# Redesigning an antibody Fv against BolA-like protein 1

The target is BolA-like protein 1 from Cyanidiaceae.

Target sequence: MRPSSALLGSVREQIEKKLRSALEPSVLEVIDDSHRHDGHFGKPRRGETHFRVVVVSSHFEGLPLRERHRRIYQILQQELDDAVHALQLETRTPAEATTVLPSK

Starting Fv, numbered sequentially along each chain: VH: EVQLVESGGGLVQPGGSLRLSCAASGLTLSSYKMRWVRQAPGKGLEWVSLIFRGGDTYYADSVKGRFIISRHNSKNILYLQMNSLRAEDTAVYFCARGTFTNADDVWGQGTAVTVSA VL: DIQLTQSPSFLSASVGDRVTITCRASQGIGFNIAWYQQKPGRAPKLLIYADDELYSGVPSRFSGSGSGTVFTLTISSLQPEDFATYYCQQVFDLPETFGQGTKLEIK

Co-folded model of the target and the binder:
């Protein structure tokens, strides 16, 4: 029927959908990390303002780290304008994800 | 073209109140996150307050509980209600438009607030 | 709160000089820094955002670089209109703190 009101158009779900559509990631984790910052700016607990995002995507091939981050900020412009005030990003290509695991 | 104009500054006694206005032209305020930034005489810039496009508001610890940011969408005006004013609130107050990368690309000229007995 | 420390606080230079201003953050902020120019009695003007992105209309003699905790603003050939105070700002998390400023003076 109807998902919980928090999940209809939730910020986490919007971020997840946009990143899947734009980057076709092989790994995507979108974590609402707002509780670690609760009360830091005098507001009572309000979720969906701080996110940690892990993206592994071939769309990052040939892109330096700042271009990957700029791309993600552009994709999520609406969420950043509306309510998200911090993104902690981890971005890798599939090759980098594999190489990091075996690398010394 | 795109312009922000602050007004409402003046001289006020400690404990008093003042409301600053920021009138926008060439842009729709409700389409952007908006900020107040202040600068005490001879000092650097200090972030004061933010309103997100979605309406959520945030404040620096130094003004929290005393200042209220808001906007009037049909008038296209941003406000800063300043209550329980203190001498350390003396500054020029700027409003600014924030980008999605959080830099402030459009600034008003500022309005001066002096809190003195 | 994330603290930003600019160095130097004051800089005296001649037209044509290359100058570099450094901003150090108390924790990693990725590429989330902006640089502003402010002249006395005037509002700040955005120069650089996202570490190295030149804002529209800003002369190409301005450039930004760095990542993590250390960032620089460089003016490759100083012009008379560049004498001003420069601020960095972290835009990673609230409160979006500014550096204390660097005043760039002629001679």
């Amino acid at each position: 029927m109807r998902p919980s009101s928090a999940l209809l158009g939730s910020v986490r779900e919007q971020i997840e959908k946009k990143l899947r559509s734009a980057l076709e990631p092989s790994v995507l984790e979108v974590i609402d990390d707002s509780h670690r910052h609760d009360g830091h700016f005098g507001k009572p607990r309000r979720g969906e303002t701080h996110f940690r995002v892990v993206v592994v995507s071939s769309h990052f091939e040939g892109l330096p780290l700042r271009e990957r981050h700029r791309r993600i900020y552009q994709i999520l412009q609406q969420e950043l304008d509306d309510a998200v005030h911090a993104l902690q990003l981890e971005t890798r290509t599939p090759a980098e994800a594999t190489t990091v695991l075996p690398s010394k | 073209e795109v312009q922000l104009v602050e007004s409402g500054g003046g001289l006020v006694q400690p404990g008093g109140s003042l409301r600053l206005s920021c009138a926008a032209s060439g842009l729709t305020l409700s389409s952007y996150k908006m900020r107040w930034v202040r600068q005490a005489p001879g000092k650097g810039l200090e972030w004061v307050s933010l309103i997100f496009r979605g309406g959520d508001t945030y404040y620096a610890d130094s003004v929290k509980g005393r200042f209220i940011i808001s906007r009037h969408n049909s008038k296209n005006i941003l406000y800063l209600q300043m209550n329980s004013l203190r001498a350390e609130d003396t500054a020029v107050y700027f409003c600014a438009r924030g980008t999605f990368t959080n830099a402030d690309d459009v600034w008003g000229q500022g309005t001066a607030v002096t809190v003195s007995a | 709160d994330i603290q930003l420390t600019q160095s130097p606080s004051f800089l005296s230079a001649s037209v044509g000089d290359r100058v570099t201003i450094t901003c150090r953050a108390s924790q990693g902020i990725g590429f989330n820094i902006a640089w502003y120019q402010q002249k006395p009695g005037r509002a700040p003007k955005l120069l650089i955002y996202a570490d190295d992105e030149l804002y529209s209309g800003v002369p190409s003699r301005f450039s930004g670089s760095g990542s993590g905790t250390v960032f620089t603003l460089t003016i490759s050939s100083l012009q008379p209109e560049d004498f001003a105070t420069y601020y960095c700002q972290q835009v990673f998390d609230l409160p979006e703190t500014f550096g204390q400023g660097t005043k760039l003076e002629i001679k």

All structures here are computer models, and every effect on binding is predicted from them rather than measured.

## Step 1: Light-chain Pro95 to Ser

Replacing light-chain Pro95 with Ser leaves predicted binding about the same. In CDR-L3, proline rests against target Phe41, whereas serine finds no lasting partner. Hydrogen bonds rearrange around target His50 and His85, perhaps offsetting the loss. The starting design remains the reference, the best design so far, on which each step is built and judged.

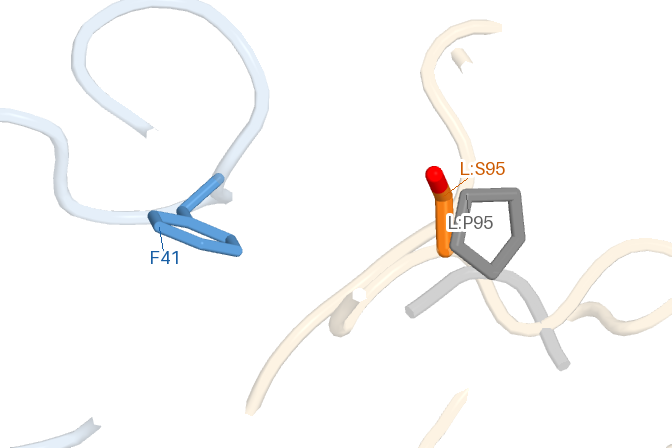
Light-chain Pro95 to Ser beside target Phe41, with the old side chain gray, the new one orange and the target blue. Here and below, any dashes link polar atoms that lie close in one sampled model; the text goes by what most predictions agree on, which may be fewer bonds.

## Step 2: Heavy-chain Phe100 to Tyr and light-chain Phe31 to Ile

With Tyr at heavy-chain 100 and Ile at light-chain 31, the design ranks far worse. Heavy-chain Phe100 (CDR-H3) lies against target Tyr73, Gln74 and Gln77, while light-chain Phe31 (CDR-L1) covers target Leu65, Arg66 and His69. The variant cannot be placed reliably on the target, so its contacts cannot show which replacement matters. The pair is discarded.

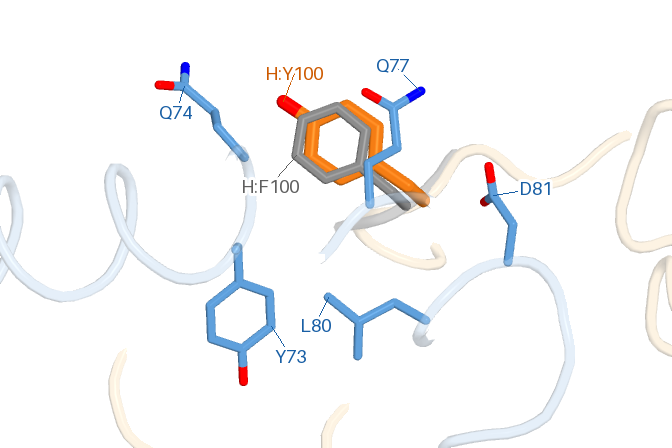
Heavy-chain Phe100 to Tyr near target Tyr73, Gln74 and Gln77.

## Step 3: Heavy-chain Lys33 to Gly

Changing heavy-chain Lys33 to Gly is predicted to diminish binding greatly. This CDR-H1 lysine hydrogen-bonds to the backbone of target Leu80 and leans on target Asp81. Glycine has no side chain to span the gap and may also loosen the loop, though the variant gives no dependable model to confirm either idea. Lysine stays.

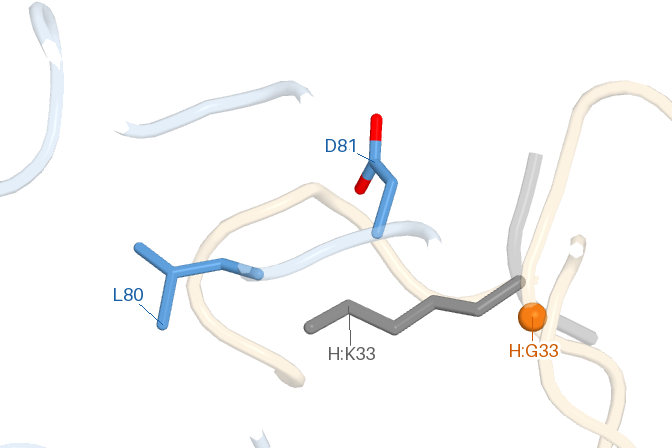
Heavy-chain Lys33 to Gly beside target Leu80 and Asp81.

## Step 4: Heavy-chain Arg53 to Asn and Asp56 to Glu

Placing Asn at 53 and Glu at 56 in CDR-H2 gives a poorer predicted binder. Heavy-chain Arg53 forms salt bridges with target Asp81 and Asp82, and heavy-chain Asp56 pairs with target Arg46. Glutamate preserves its predecessor's charge while asparagine does not, so the missing positive charge is a plausible cause. However, the variant's placement is uncertain and the replacements are not separated. Neither is kept.

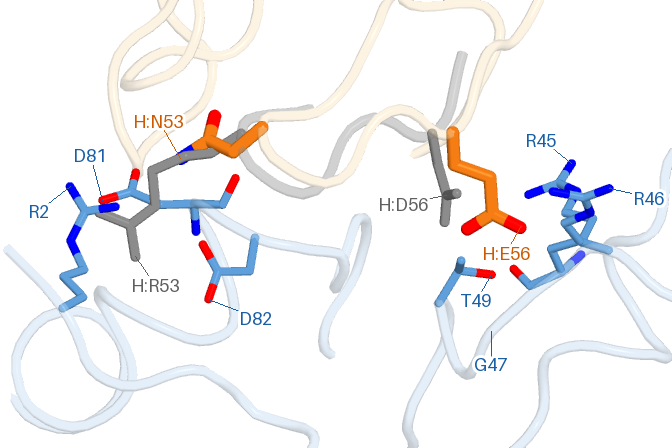
Heavy-chain Arg53 to Asn and Asp56 to Glu near target Arg46, Asp81 and Asp82.

## Step 5: Heavy-chain Phe100 to Tyr

On its own, heavy-chain Phe100 to Tyr is predicted to boost binding. Tyrosine retains the contacts with target Tyr73, Gln74 and Gln77 and also reaches target Leu80. A slightly longer aromatic side chain with a polar tip seems to suit this partly polar helical surface. The variant becomes the reference, and the loss in step 2 now points to light-chain Ile31, alone or in combination.

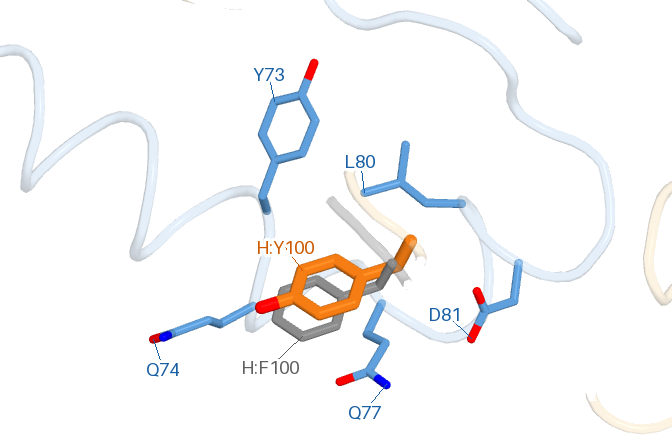
Heavy-chain Phe100 to Tyr among target Tyr73, Gln74, Gln77 and Leu80.

## Step 6: Heavy-chain Thr57 to Ile and light-chain Ile33 to Leu

The predicted effect of heavy-chain Ile57 with light-chain Leu33 is negative. The original CDR-H2 threonine only grazes target Lys43, and its replacement holds no contact. Position 33 in CDR-L1 engages the target in neither form. The light chain even gains hydrogen bonds to target His85, so the contacts do not explain the decline. The reference stands.

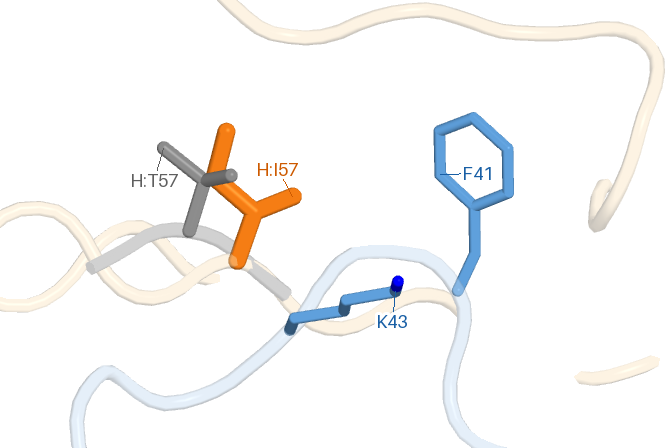
Heavy-chain Thr57 to Ile near target Phe41 and Lys43.

## Step 7: Light-chain Glu53 to Asp

Shortening light-chain Glu53 to Asp makes little difference to the ranking. This CDR-L2 residue stops packing against target Arg70 but keeps its salt bridge to it, suggesting that charge matters more than length here. The replacement is not adopted in this step.

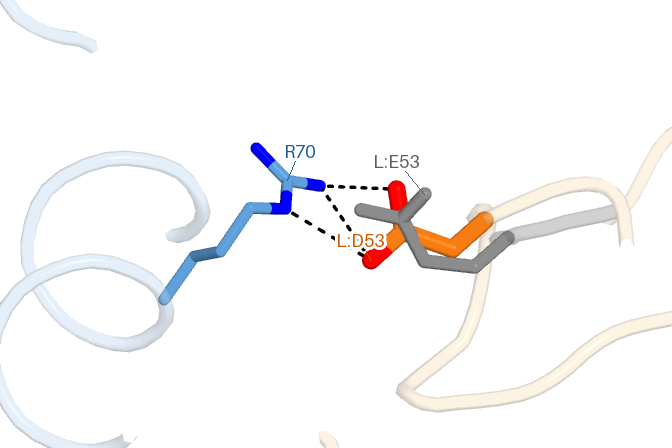
Light-chain Glu53 to Asp beside target Arg70.

## Step 8: Heavy-chain Phe52 to Leu and light-chain Phe31 to Tyr

The variant with heavy-chain Leu52 and light-chain Tyr31 is a much poorer predicted binder. In CDR-H2, Phe52 spreads across target Asp82, Ala83, Val84 and His85, of which leucine retains only Ala83. Light-chain Tyr31 keeps target Arg66 and His69 but loses Leu65. Reduced packing at either site could account for the result, and both phenylalanines stay.

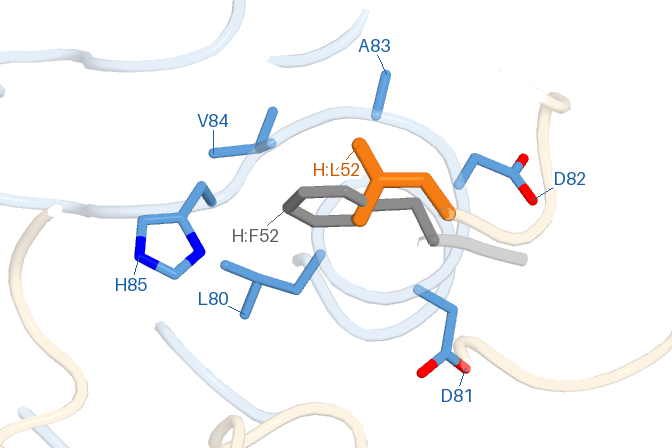
Heavy-chain Phe52 to Leu alongside target Leu80 through His85.

## Step 9: Heavy-chain Thr57 to Gln and Tyr58 to Glu

Heavy-chain Gln57 and Glu58 together rank about level with the reference. These CDR-H2 replacements give up the threonine's glancing contact with target Lys43 and the tyrosine's packing against target Phe41, while heavy-chain Asp56 acquires a salt bridge to target Arg2. The lost contacts may be minor, or the new one may compensate. The reference is unchanged.

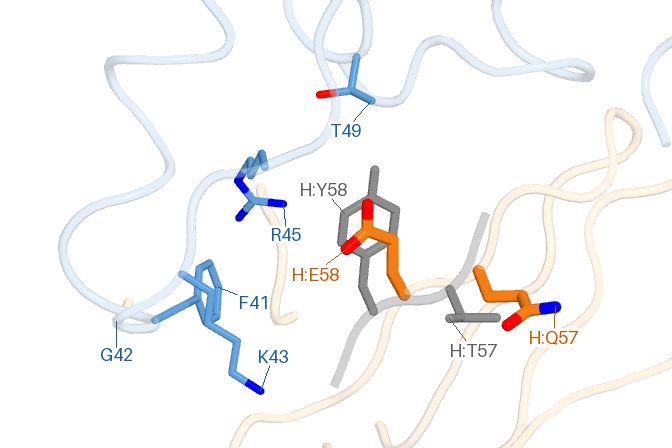
Heavy-chain Thr57 to Gln and Tyr58 to Glu near target Phe41 and Lys43.

## Step 10: Heavy-chain Phe52 to Trp and light-chain Leu94 to Phe

Introducing heavy-chain Trp52 and light-chain Phe94 is predicted to diminish binding. Both keep their target partners: Asp82 through His85 for the former, Phe41 and His85 for the latter, in CDR-L3. Yet heavy-chain Arg53 and Gly54 lose hydrogen bonds to the target backbone at Gln78, Asp81 and Asp82. The added bulk may displace CDR-H2, at a cost that new light-chain hydrogen bonds do not repay. Both replacements are dropped.

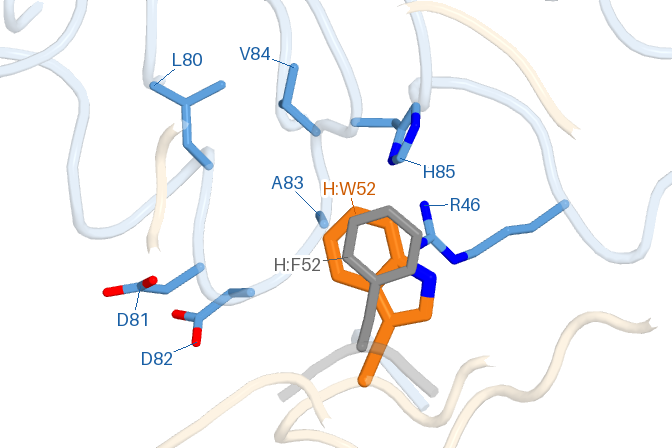
Heavy-chain Phe52 to Trp alongside target Leu80 through His85.

## Step 11: Heavy-chain Arg53 to Tyr and Asn102 to Asp

With heavy-chain Tyr53 and Asp102, the predicted effect is strongly negative. Tyrosine cannot reproduce the arginine's salt bridges to target Asp81 and Asp82. In CDR-H3, Asn102 hydrogen-bonds to the backbone of target His85, and aspartate lacks its donor group. Both changes make the binder more negative near an acidic patch, which may be unfavorable, but no trustworthy arrangement emerges for the variant. The reference holds.

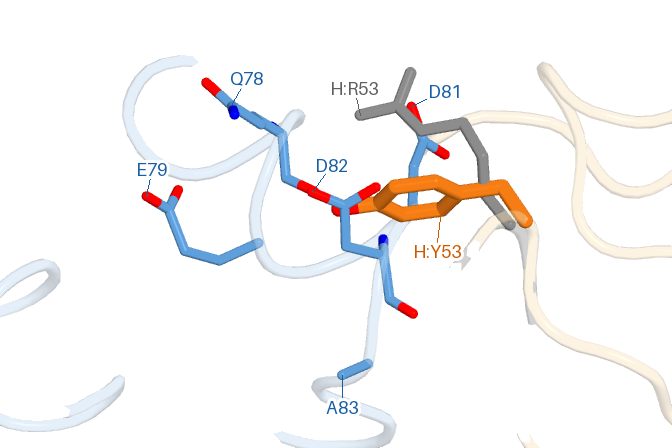
Heavy-chain Arg53 to Tyr, overlaid on the earlier design's pose, near target Gln78, Asp81 and Asp82.

## Step 12: Light-chain Glu53 to Asp and Asp93 to Asn

Combining light-chain Asp53 and Asn93 yields a better predicted binder. Asp53 again preserves the salt bridge to target Arg70. In CDR-L3, Asp93 hydrogen-bonds to target His37 and His50, whereas Asn93 only brushes the target in this model. Its neighbors gain instead: the backbone of light-chain Phe92 hydrogen-bonds to target His50 and His85, and light-chain Glu96 also bonds to that His85.

Because Asp53 alone is neutral in step 7, the benefit probably depends on Asn93, whose lack of charge may let the loop settle differently. Both replacements enter the reference.

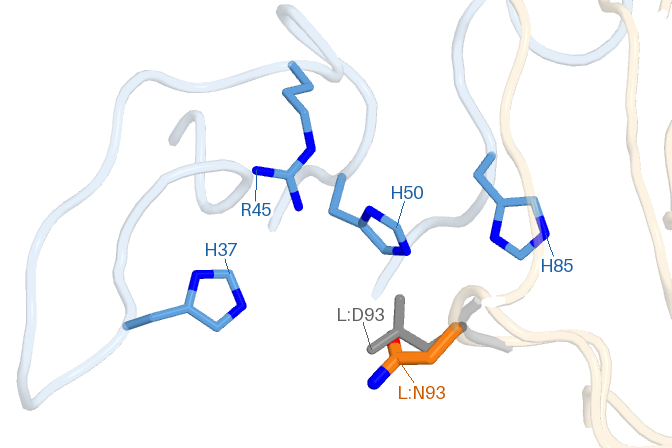
Light-chain Asp93 to Asn among target His37, His50 and His85.

## Step 13: Heavy-chain Lys33 to Gln

Predicted binding is essentially unchanged by heavy-chain Lys33 to Gln. Glutamine maintains the hydrogen bond to the backbone of target Leu80 and lies against target Asp81. Read with the glycine result in step 3, this suggests that the position needs a long hydrogen-bonding side chain but not necessarily a charge. The reference keeps lysine.

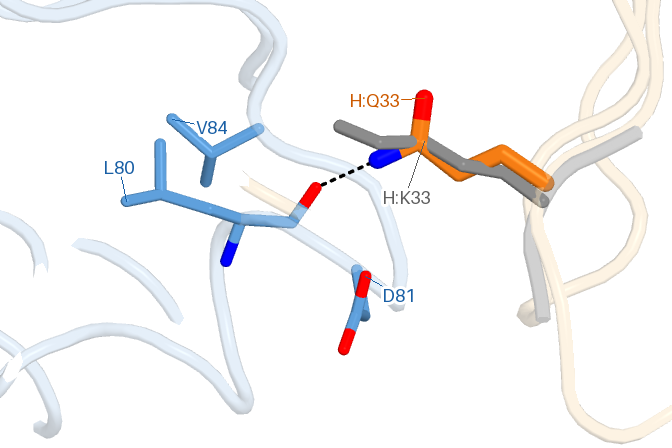
Heavy-chain Lys33 to Gln beside target Leu80, Asp81 and Val84.

## Step 14: Heavy-chain Phe52 to Trp and Gly54 to His

The design carrying heavy-chain Trp52 and His54 ranks far worse. Tryptophan still covers target Asp82 through His85, but histidine loses the glycine's backbone hydrogen bond to target Asp82. Between them, heavy-chain Arg53 loses its backbone bond and salt bridge to target Asp81. As in step 10, crowding of CDR-H2 is a reasonable inference, although neither replacement is tested alone. The pair is rejected.

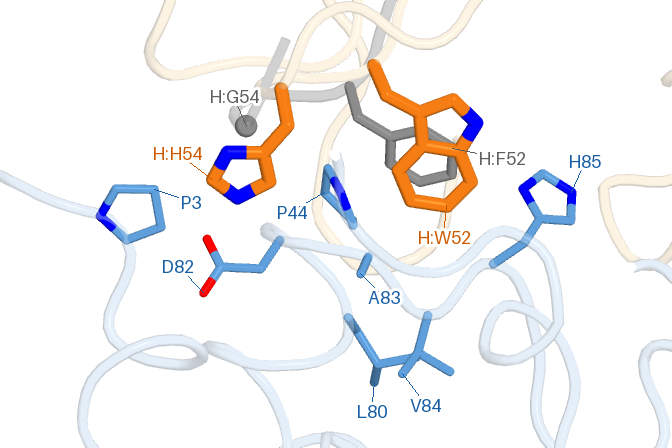
Heavy-chain Phe52 to Trp and Gly54 to His near target Asp82 through His85.

## Step 15: Heavy-chain Asp56 to Gly and light-chain Gly30 to Gln

For heavy-chain Gly56 with light-chain Gln30, the predicted effect is positive. In the reference, heavy-chain Asp56 only skims target Arg46 and Ala83, so glycine sacrifices little contact. In CDR-L1, Gly30 has no stable partner, but Gln30 packs against target Gln88 and hydrogen-bonds to the backbone of target Leu89. Light-chain Leu94 also gains contact with target His50. An amide suits the exposed backbone of a strand, though either replacement may contribute. Both are carried forward.

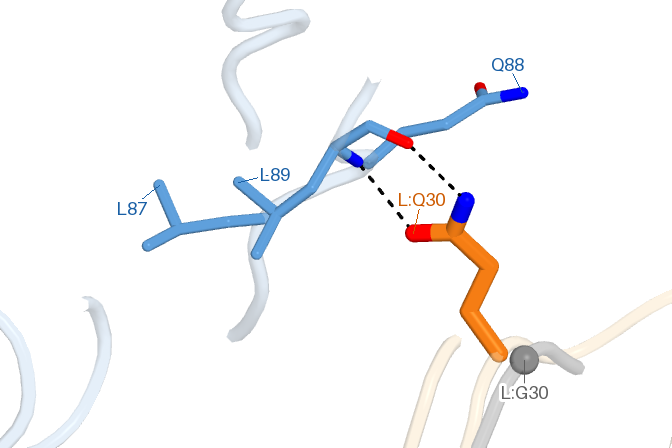
Light-chain Gly30 to Gln beside target Leu87, Gln88 and Leu89.

## The resulting design

The best design overall carries heavy-chain Asp56 to Gly and Phe100 to Tyr, with light-chain Gly30 to Gln, Glu53 to Asp and Asp93 to Asn. It ranks far better than the start, and its interface is modelled with confidence.

Final sequence: VH: EVQLVESGGGLVQPGGSLRLSCAASGLTLSSYKMRWVRQAPGKGLEWVSLIFRGGGTYYADSVKGRFIISRHNSKNILYLQMNSLRAEDTAVYFCARGTYTNADDVWGQGTAVTVSA VL: DIQLTQSPSFLSASVGDRVTITCRASQGIQFNIAWYQQKPGRAPKLLIYADDDLYSGVPSRFSGSGSGTVFTLTISSLQPEDFATYYCQQVFNLPETFGQGTKLEIK

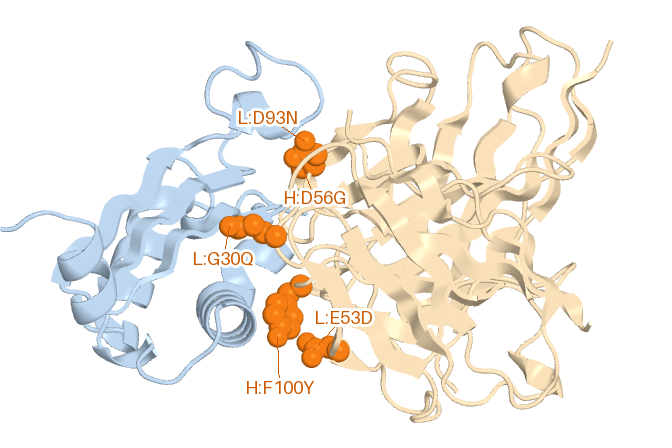
The final complex, with the target pale blue, the binder pale orange and the replaced side chains as orange spheres.

## What this target wants from a binder

Along target Asp81 through His85, the predictions favor a closely fitted heavy-chain trio: a phenyl ring at 52, a positive arginine at 53 and a compact glycine at 54. Nearby, heavy-chain 33 calls for a long hydrogen-bond donor, either Lys or Gln.

On the target's helical surface, they favor Tyr at heavy-chain 100, Phe at light-chain 31, and acidic light-chain residues 52 and 53 facing target Arg66 and Arg70. Near the target's histidines and strand, the preferred designs carry neutral amides at light-chain 93 and 30, the latter tested only together with heavy-chain Gly56.

The changes to avoid, on evidence mostly from paired replacements, are resizing heavy-chain 52, enlarging heavy-chain 54, removing the charge at heavy-chain 53, stripping the side chain from heavy-chain 33 and exchanging light-chain Phe31. Contacts with target Phe41 appear more expendable, since losing them leaves predicted binding about the same.